Target, holo-[acyl-carrier-protein] synthase from Paenibacillus: MIYGIGNDVLETKRIRRILESDRRTSFINRLLTKKEQDLLFIRNKNELAYVSGRFAAKEAITKAFGCGIGKTIGFQDLEILPDEKGKPIVSLTEDAWQRLDLTGEQEYLIHLSISHQPAVAAAFAIVERIEKAAE

Starting design, a 93-residue minibinder: NSVVRVAEDLFQHVMRFLESRFTDKHDRKLARRMMRRFTSLVEAFLSANDGGGGDDDDDDDDDDDDKEVEALQIFNNAMASILLEFLKERRKQ

Predicted complex (target, then binder):
């Protein structure tokens, strides 16, 4: 069943201004986990698109959980890494699952779509609660 | 148009999710009704943002970016509302 849905849209020029300022390092450290930062510096040729997309994605995911970025789920509680085909895979920290009170026997899947163009980044997140069944 | 392309990408993601989850006979009937709602939404969005030459005029005014972002936010919220409506309908079974 669908537990929640969230989305976010932003102008990439907002992110560009931060990345071109003396706040770049603190912003990246706040927004991205270490692994996400490693991927940014090793594999990503378009810093603005990557950072804008991750910002929109983390906002969308937390809206799907019903809380937004804040005390329940912070930016560092979310890690979005590609699978072998480049599909974004979302992980939450155990502490975030506990603050959501979602650590029971049910499984949760987070479906994430990120789309970006030069001026716009957007994300759409679907949180699905599943019962264990043969499929 | 940048906004149109983003809306299409997100719509396609939603469609792939629906196809993978609504597989039994009753679910497929609900999915077809939802598909008609989404198609109508996409058509309305394309008509409203069909300025065609929105990017051929480099106005130095940031207001155009704000309107495009707002339109995409409204589109995304409508997709979310349609999904939730059909989730509620599915639970009545």
């Amino acid at each position: 069943m669908i537990y929640g849905i969230g989305n976010d849209v932003l102008e990439t020029k907002r992110i560009r201004r931060i990345l071109e300022s003396d706040r770049r390092t603190s912003f990246i450290n706040r927004l991205l986990t270490k692994k996400e930062q490693d991927l940014l510096f090793i594999r990503n040729k378009n810093e603005l698109a990557y950072v804008s997309g991750r910002f929109a994605a983390k906002e969308a995911i937390t809206k799907a959980f019903g809380c937004g970025i804040g005390k329940t789920i912070g930016f560092q509680d979310l890690e979005i890494l590609p699978d072998e085909k480049g599909k974004p895979i979302v992980s939450l920290t155990e502490d975030a699952w506990q603050r959501l009170d979602l650590t029971g026997e049910q499984e949760y899947l987070i479906h994430l779509s990120i789309s970006h163009q030069p001026a716009v980044a957007a994300a759409f997140a679907i949180v699905e609660r599943i019962e264990k069944a043969a499929e | 148009n940048s906004v149109v392309r983003v809306a299409e990408d997100l719509f396609q993601h939603v469609m792939r999710f629906l196809e993978s989850r609504f597989t039994d006979k009753h679910d497929r009937k609900l999915a077809r009704r939802m598909m008609r709602r989404f198609t109508s939404l996409v058509e309305a969005f394309l008509s409203a943002n069909d300025g065609g030459g929105g990017d051929d005029d480099d106005d130095d005014d940031d207001d155009d970016d704000d309107k495009e972002v707002e339109a995409l936010q409204i589109f995304n919220n409508a997709m979310a509302s349609i999904l939730l409506e059909f989730l509620k309908e599915r639970r009545k079974q």

The site lies mainly on the target's β-strands, with hydrophobic Ile2, Ile5, Val9, Phe124 and Ile126 among polar Asn7 and Ser115 and acidic Glu11 and Glu128. Binder helix 1 runs from target Gln117 to Glu128, and helix 3 runs from target Lys13 toward Ile5. No experimental measurements are used, so all structures and binding effects are computational predictions. Each mutant is made from, and compared with, the best design so far, called the parent sequence.

## Mutant 1: F17H, M79Q

F17H with M79Q is flagged for a large predicted loss of affinity. In the parent, binder Phe17 rests against target Ile2, His111, Ile126 and Glu128, and binder Met79 against target Phe124. The mutant cannot be placed reliably, perhaps because both replacements bring polar groups to a largely hydrophobic surface.

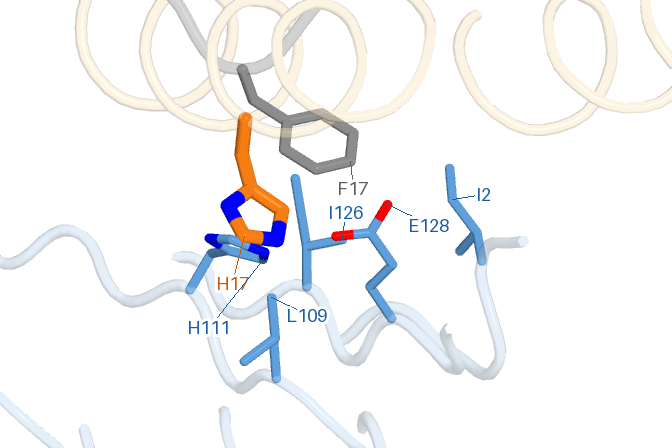
F17H laid onto the parent's pose near target Ile2, His111, Ile126 and Glu128, with the old side chain gray, the new one orange and target residues blue. Only one of the repeated predictions is pictured each time, with dashes for its possible hydrogen bonds; the discussion ignores those that don't recur across predictions.

## Mutant 2: L72I, Q73L

The L72I/Q73L variant, set against the parent sequence, is predicted to be a weaker binder. Both original residues touch target Val9, and binder Leu72 also reaches target Val120. No dependable binding mode emerges. Isoleucine's β-branching may suit helix 3 less well, or position 73 may need a polar group.

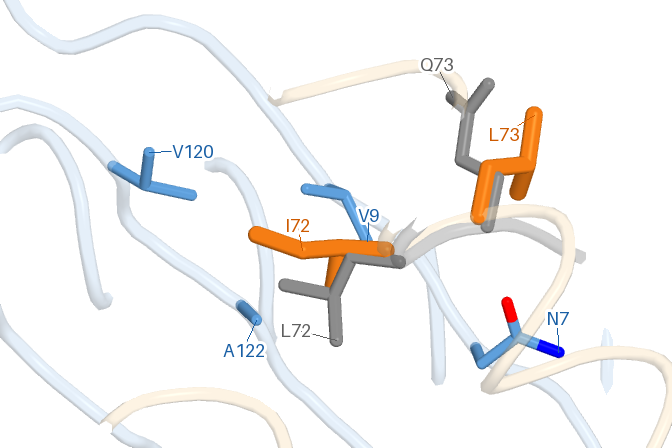
L72I and Q73L beside target Asn7, Val9, Val120 and Ala122.

## Mutant 3: N76S, L87K

Predicted binding after N76S and L87K is much stronger. Binder Ser76 hydrogen-bonds to target Asn7, which the asparagine only touched. Binder Lys87, in a loop, keeps leucine's contact with target Ile2 and adds hydrogen bonds to the backbone of Ile2 and Tyr3. Elsewhere, binder Leu10 and His13 gain packing, and Gln73 bonds to the backbone of target Val9. Adding polar bonds while retaining packing plausibly explains the gain, and both changes are carried forward.

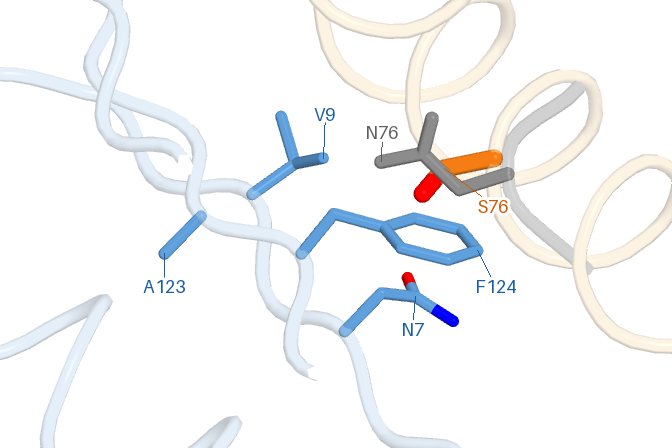
N76S beside target Asn7, Val9, Ala123 and Phe124.

## Mutant 4: S2A, L72F

If S2A and L72F were made, binding would be expected to suffer severely. Binder Ser2 meets target Gln117 in the parent, and binder Leu72 meets target Val9. The mutant's placement is uncertain. A phenyl ring may be too bulky beside the valine, although the loss of serine could contribute.

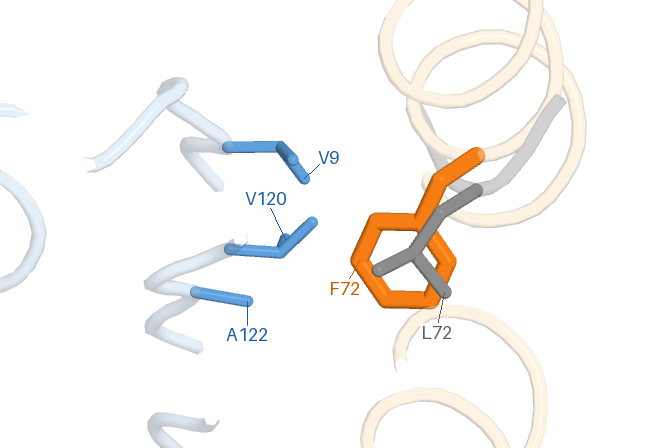
L72F beside target Val9, Val120 and Ala122.

## Mutant 5: F17N, D65E

The net prediction for F17N with D65E is far poorer binding. Binder Phe17 covers target Ile2, His111 and Ile126, whereas binder Asp65 only grazes target Glu11. No reliable complex is obtained, and replacing the well-packed ring with a small amide is the likelier cause.

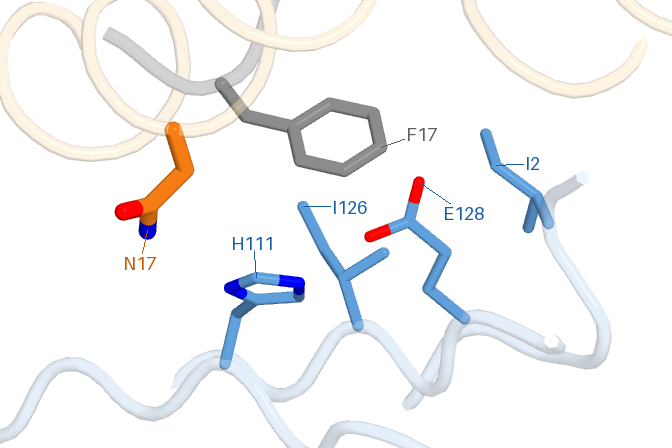
F17N laid onto the parent's pose, with target Ile2, His111, Ile126 and Glu128.

## Mutant 6: L72F, L84A

Modelled binding, given L72F and L84A, drops sharply. The binder's leucines contact target Val9 and Ile5, respectively, and without them its position is poorly defined. Crowding at 72 would agree with mutant 4, but alanine at 84 also removes hydrophobic surface.

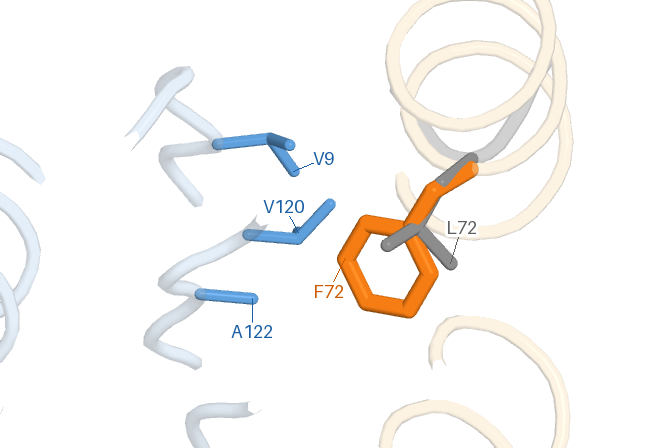
L72F with target Val9, Val120 and Ala122.

## Mutant 7: A80Y, L83Y

A80Y with L83Y is flagged for a large computed loss of affinity. Binder Ala80 and Leu83 both lie against target Phe124, and the leucine also touches target Ile5 and Ile126. The mutant finds no convincing fit, which suggests that this close-packed patch cannot accommodate both tyrosines.

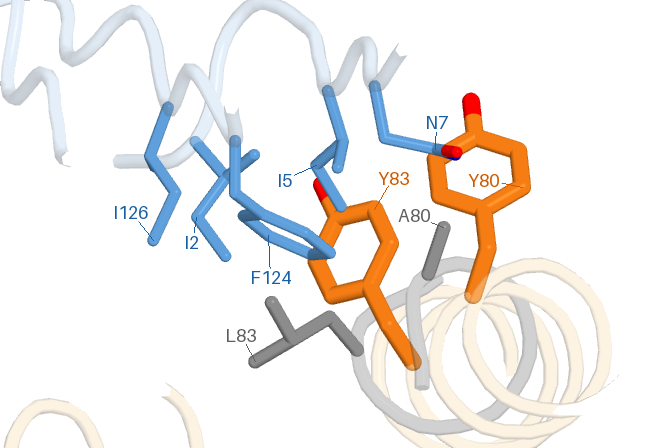
A80Y and L83Y laid onto the parent's pose, with target Ile5, Asn7, Phe124 and Ile126.

## Mutant 8: V69T, Q73R

Set against the parent sequence, the V69T/Q73R variant is a stronger predicted binder. Binder Val69 touches target Leu10, Glu11 and Val120, of which threonine keeps only Glu11. Binder Arg73 retains glutamine's packing and hydrogen bond at target Val9 but loses the bond to target Asn7. These contacts do not explain the gain, though a hydroxyl and a positive charge may suit a strand bearing acidic residues. Both changes are kept.

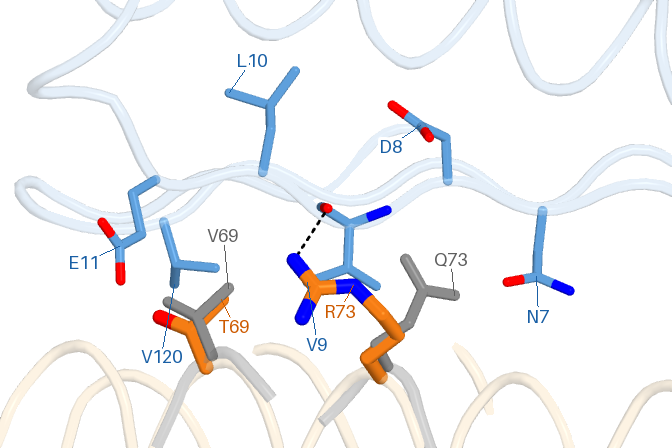
V69T and Q73R along target Asn7, Asp8, Val9, Leu10 and Glu11.

## Mutant 9: F17L, R21I

Binding after F17L and R21I is predicted to be much weaker. Binder Leu17 still meets target His111 and Ile126 but no longer reaches Ile2. Binder Ile21 touches target Glu128 without arginine's salt bridge, and binder His13 loses its contacts with target His111 and Phe124. Hydrophobic character alone appears insufficient at this end of helix 1.

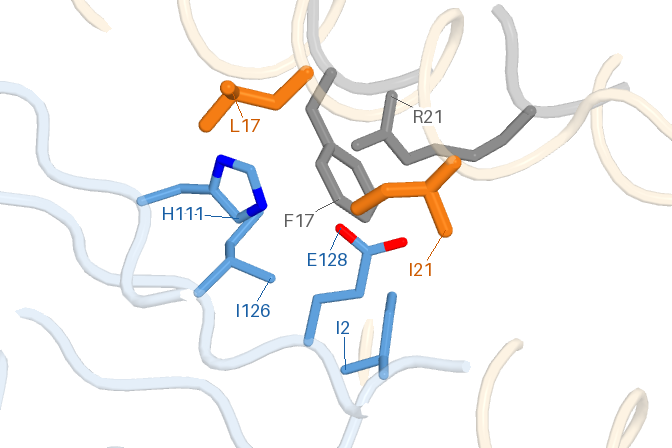
F17L and R21I beside target Ile2, His111, Ile126 and Glu128.

## Mutant 10: L10A, K87D

If L10A and K87D were made, binding would be expected to weaken. Binder Ala10 gives up leucine's contact with target Ala122 and only brushes Phe124. Binder Asp87 bonds to the backbone of target Ile2 instead of Tyr3, and binder Ser76 loses its hydrogen bond to target Asn7. Thinner packing and altered bonding could each be responsible.

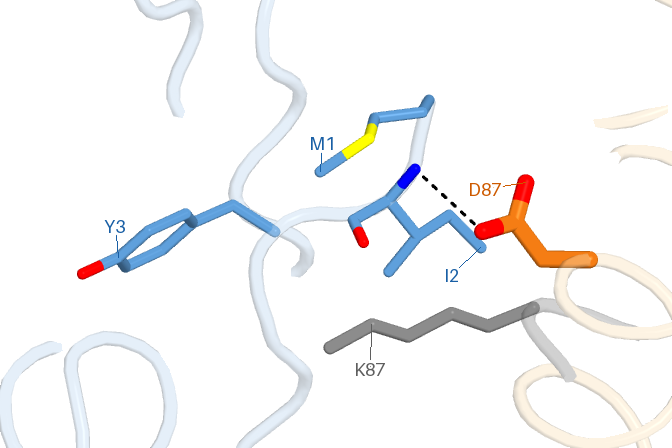
K87D beside target Met1, Ile2 and Tyr3.

## Mutant 11: L10S, L72I

The computed result of L10S with L72I is far poorer binding. Binder Ser10 leaves target Ala122 and finds no stable partner, while binder Ile72 keeps target Val9 and adds Val120. Binder Val6, Val14 and Arg73 all lose packing. As Leu10 is also shortened in mutant 10, its bulk may help seat helix 1.

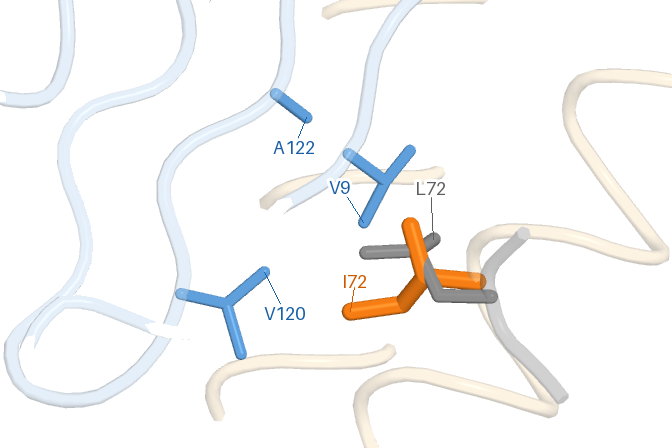
L72I beside target Val9, Val120 and Ala122.

## Mutant 12: N77L, K87V

Given N77L and K87V, predicted binding falls steeply. In the parent, binder Asn77 hydrogen-bonds to target Asn7, and binder Lys87 to the backbone of target Tyr3. Neither aliphatic side chain can form such bonds, which may be why no trustworthy arrangement is found.

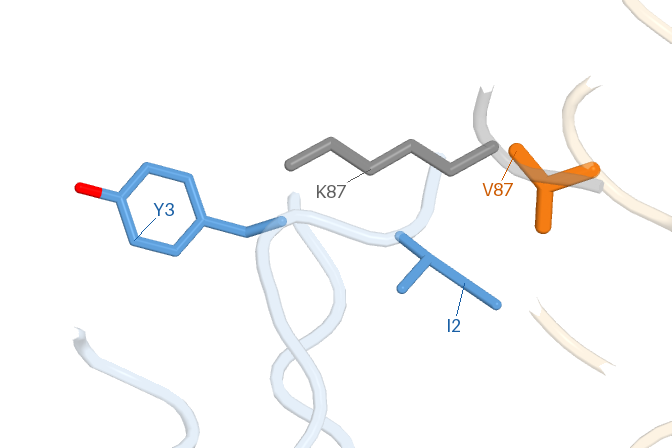
K87V beside target Ile2 and Tyr3.

## Mutant 13: D9T, R73I

D9T with R73I is flagged for a large predicted fall in affinity. Binder Thr9 and Ile73 still touch target Ser115 and Val9, respectively, but the hydrogen bonds to both disappear. So does the salt bridge from binder Asp62 to target Lys13. Packing apparently cannot substitute for these polar interactions.

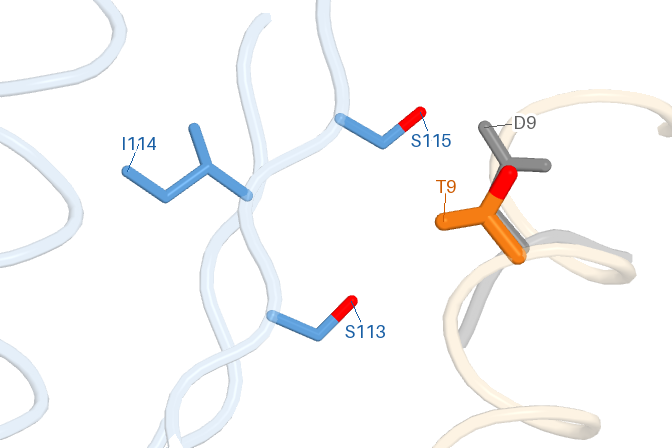
D9T beside target Ser113, Ile114 and Ser115.

## Mutant 14: R21Y, D66N

The R21Y/D66N variant is modelled as a stronger binder than the parent sequence. Binder Tyr21 trades a salt bridge with target Glu128 for packing against Met1 and Glu128. Binder Asn66 removes a negative charge near target Glu11, although the salt bridges from binder positions 62 and 66 to target Lys13 are lost. Aromatic packing, reduced repulsion or both may outweigh those losses. Both changes enter the parent sequence.

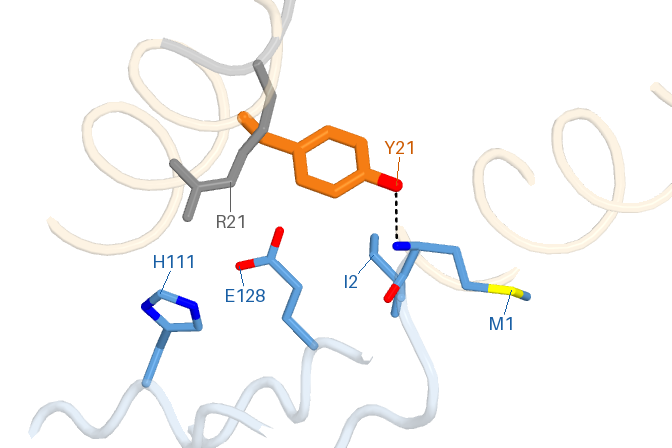
R21Y beside target Met1, Ile2, His111 and Glu128.

## Mutant 15: S2Q, K88R

Predicted binding after S2Q and K88R is about the same. Binder Gln2 extends beyond target Gln117 to Pro118 and Ala119, bonding to the latter's backbone, while binder Lys87 loses packing against target Tyr3. Neither residue at binder position 88 has a lasting contact. The parent sequence is retained.

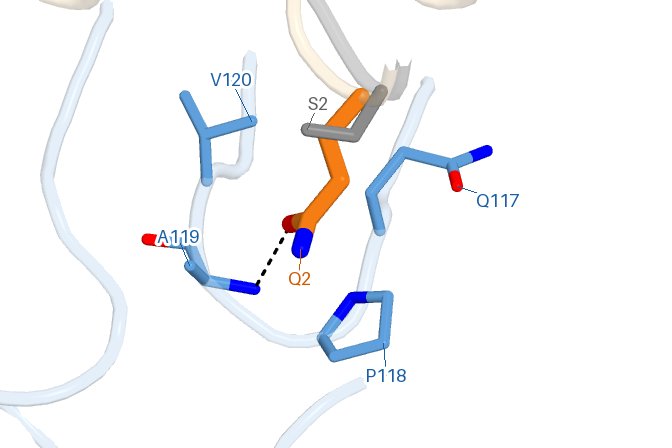
S2Q beside target Gln117, Pro118, Ala119 and Val120.

## Mutant 16: S2Q, D55E

If S2Q and D55E were made, binding would be expected to remain essentially unchanged. Binder loop position 55 has no steady partner before or after, and the contact changes of mutant 15 recur. Extra contacts at this edge may be worth little, or may be offset by the loss at target Tyr3. Neither change is kept.

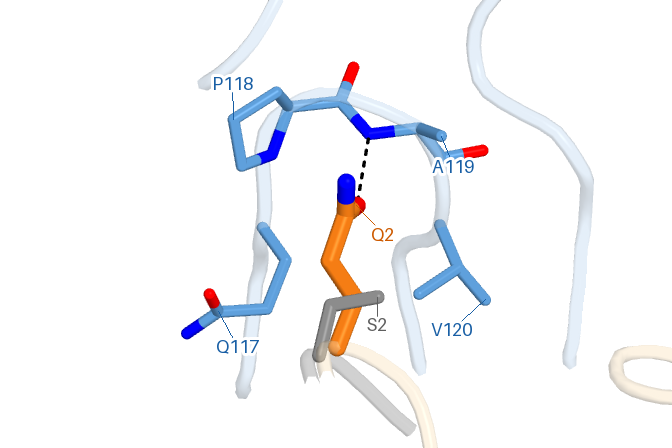
S2Q with target Gln117, Pro118, Ala119 and Val120.

## Mutant 17: F17T, R73M

The net prediction for F17T with R73M is poorer binding. Binder Thr17 keeps target His111 and Ile126 but loses Ile2 and Glu128. Binder Met73 touches target Val9 without bonding to its backbone. New contacts from binder Leu18, Tyr21 and Leu72 seem not to compensate.

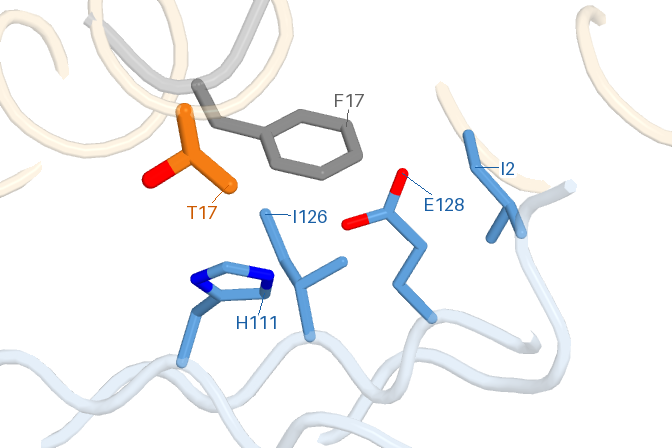
F17T beside target Ile2, His111, Ile126 and Glu128.

## Mutant 18: V14L, L83K

Computed binding, given V14L and L83K, drops greatly. Binder Val14 and Leu83 converge on target Phe124, with the leucine also contacting target Ile5 and Ile126. The mutant has no well-defined bound position. Burying a charge here is probably costly, and the larger residue at 14 may add crowding.

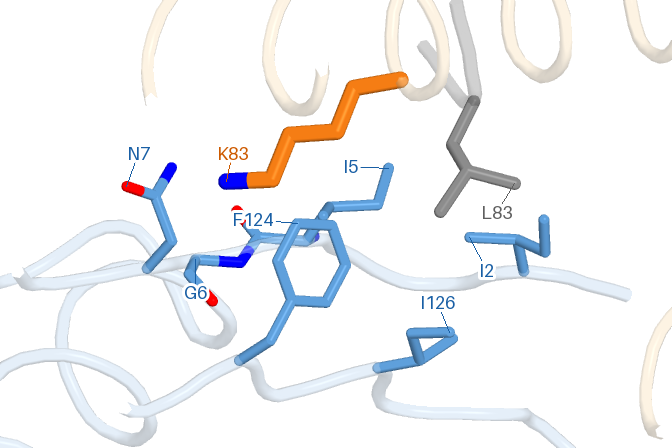
L83K laid onto the parent's pose, with target Ile2, Ile5, Phe124 and Ile126.

## Mutant 19: D27Y, D65T

D27Y with D65T is flagged for a predicted gain in affinity. Binder Thr65 settles against target Glu11, where aspartate made no stable contact, while position 27 in binder helix 2 remains without a steady partner. Binder Val6, Tyr21 and Leu84 gain contacts with target His116, Ile2 and Ile5, respectively. A neutral residue may approach the glutamate more easily, though an indirect effect of Tyr27 cannot be excluded. Both changes are kept.

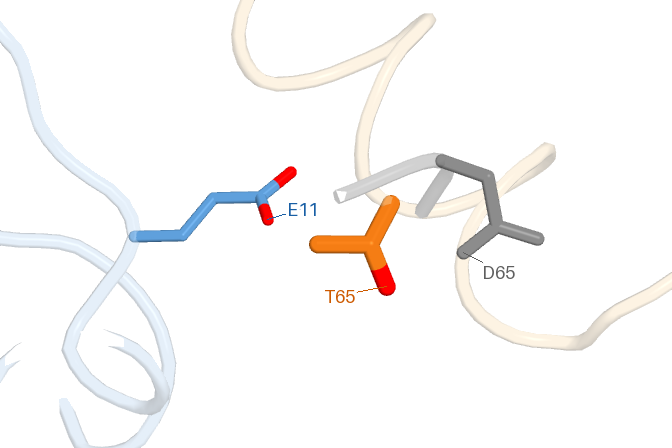
D65T beside target Glu11, with the old binder laid onto the new pose.

## Final design and site preferences

The best design is mutant 19, which carries R21Y, D27Y, D65T, D66N, V69T, Q73R, N76S and L87K: NSVVRVAEDLFQHVMRFLESYFTDKHYRKLARRMMRRFTSLVEAFLSANDGGGGDDDDDDDDDDTNKETEALRIFSNAMASILLEFKKERRKQ

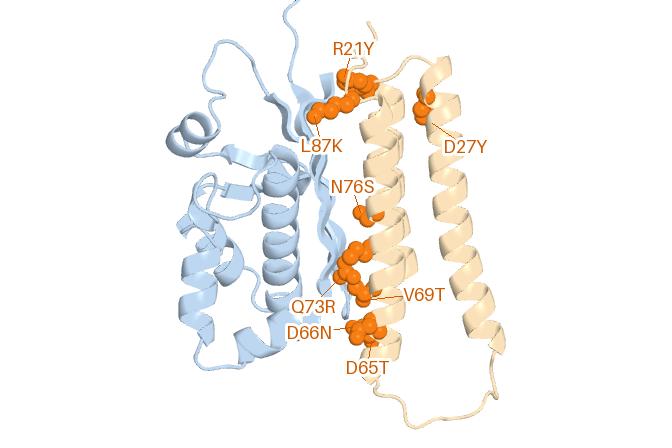
The final complex, with the target pale blue, the binder pale orange and side chains that differ from the start as orange spheres.

This design has a confidently modelled interface and is predicted to bind far better than the starting one. Because all changes are paired, preferences at single positions remain inferences.

The predictions favor a closely fitted hydrophobic center. Binder Phe17 covers target Ile2, His111 and Ile126, while binder Val14, Met79, Ala80 and Leu83 surround target Phe124. Binder Leu10, Leu72 and Leu84 meet target Ala122, Val9 and Ile5, respectively, and binder Tyr21 extends the packing to target Met1.

Around this center they favor hydrogen-bonding side chains on the binder: Asp9 for target Ser115, Ser76 and Asn77 for target Asn7, and Arg73 and Lys87 for the target backbone at Val9 and Tyr3. Near target Glu11, they favor neutral polar residues at binder positions 65, 66 and 69. Lengthening binder Ser2 brings no evident benefit.

On the binder, the predictions argue against smaller or polar replacements for Leu10 and Phe17, aromatic bulk at 72, 80 or 83, β-branching at 72, a charge at 83, an acid at 87, and nonpolar residues at 73, 77 or 87.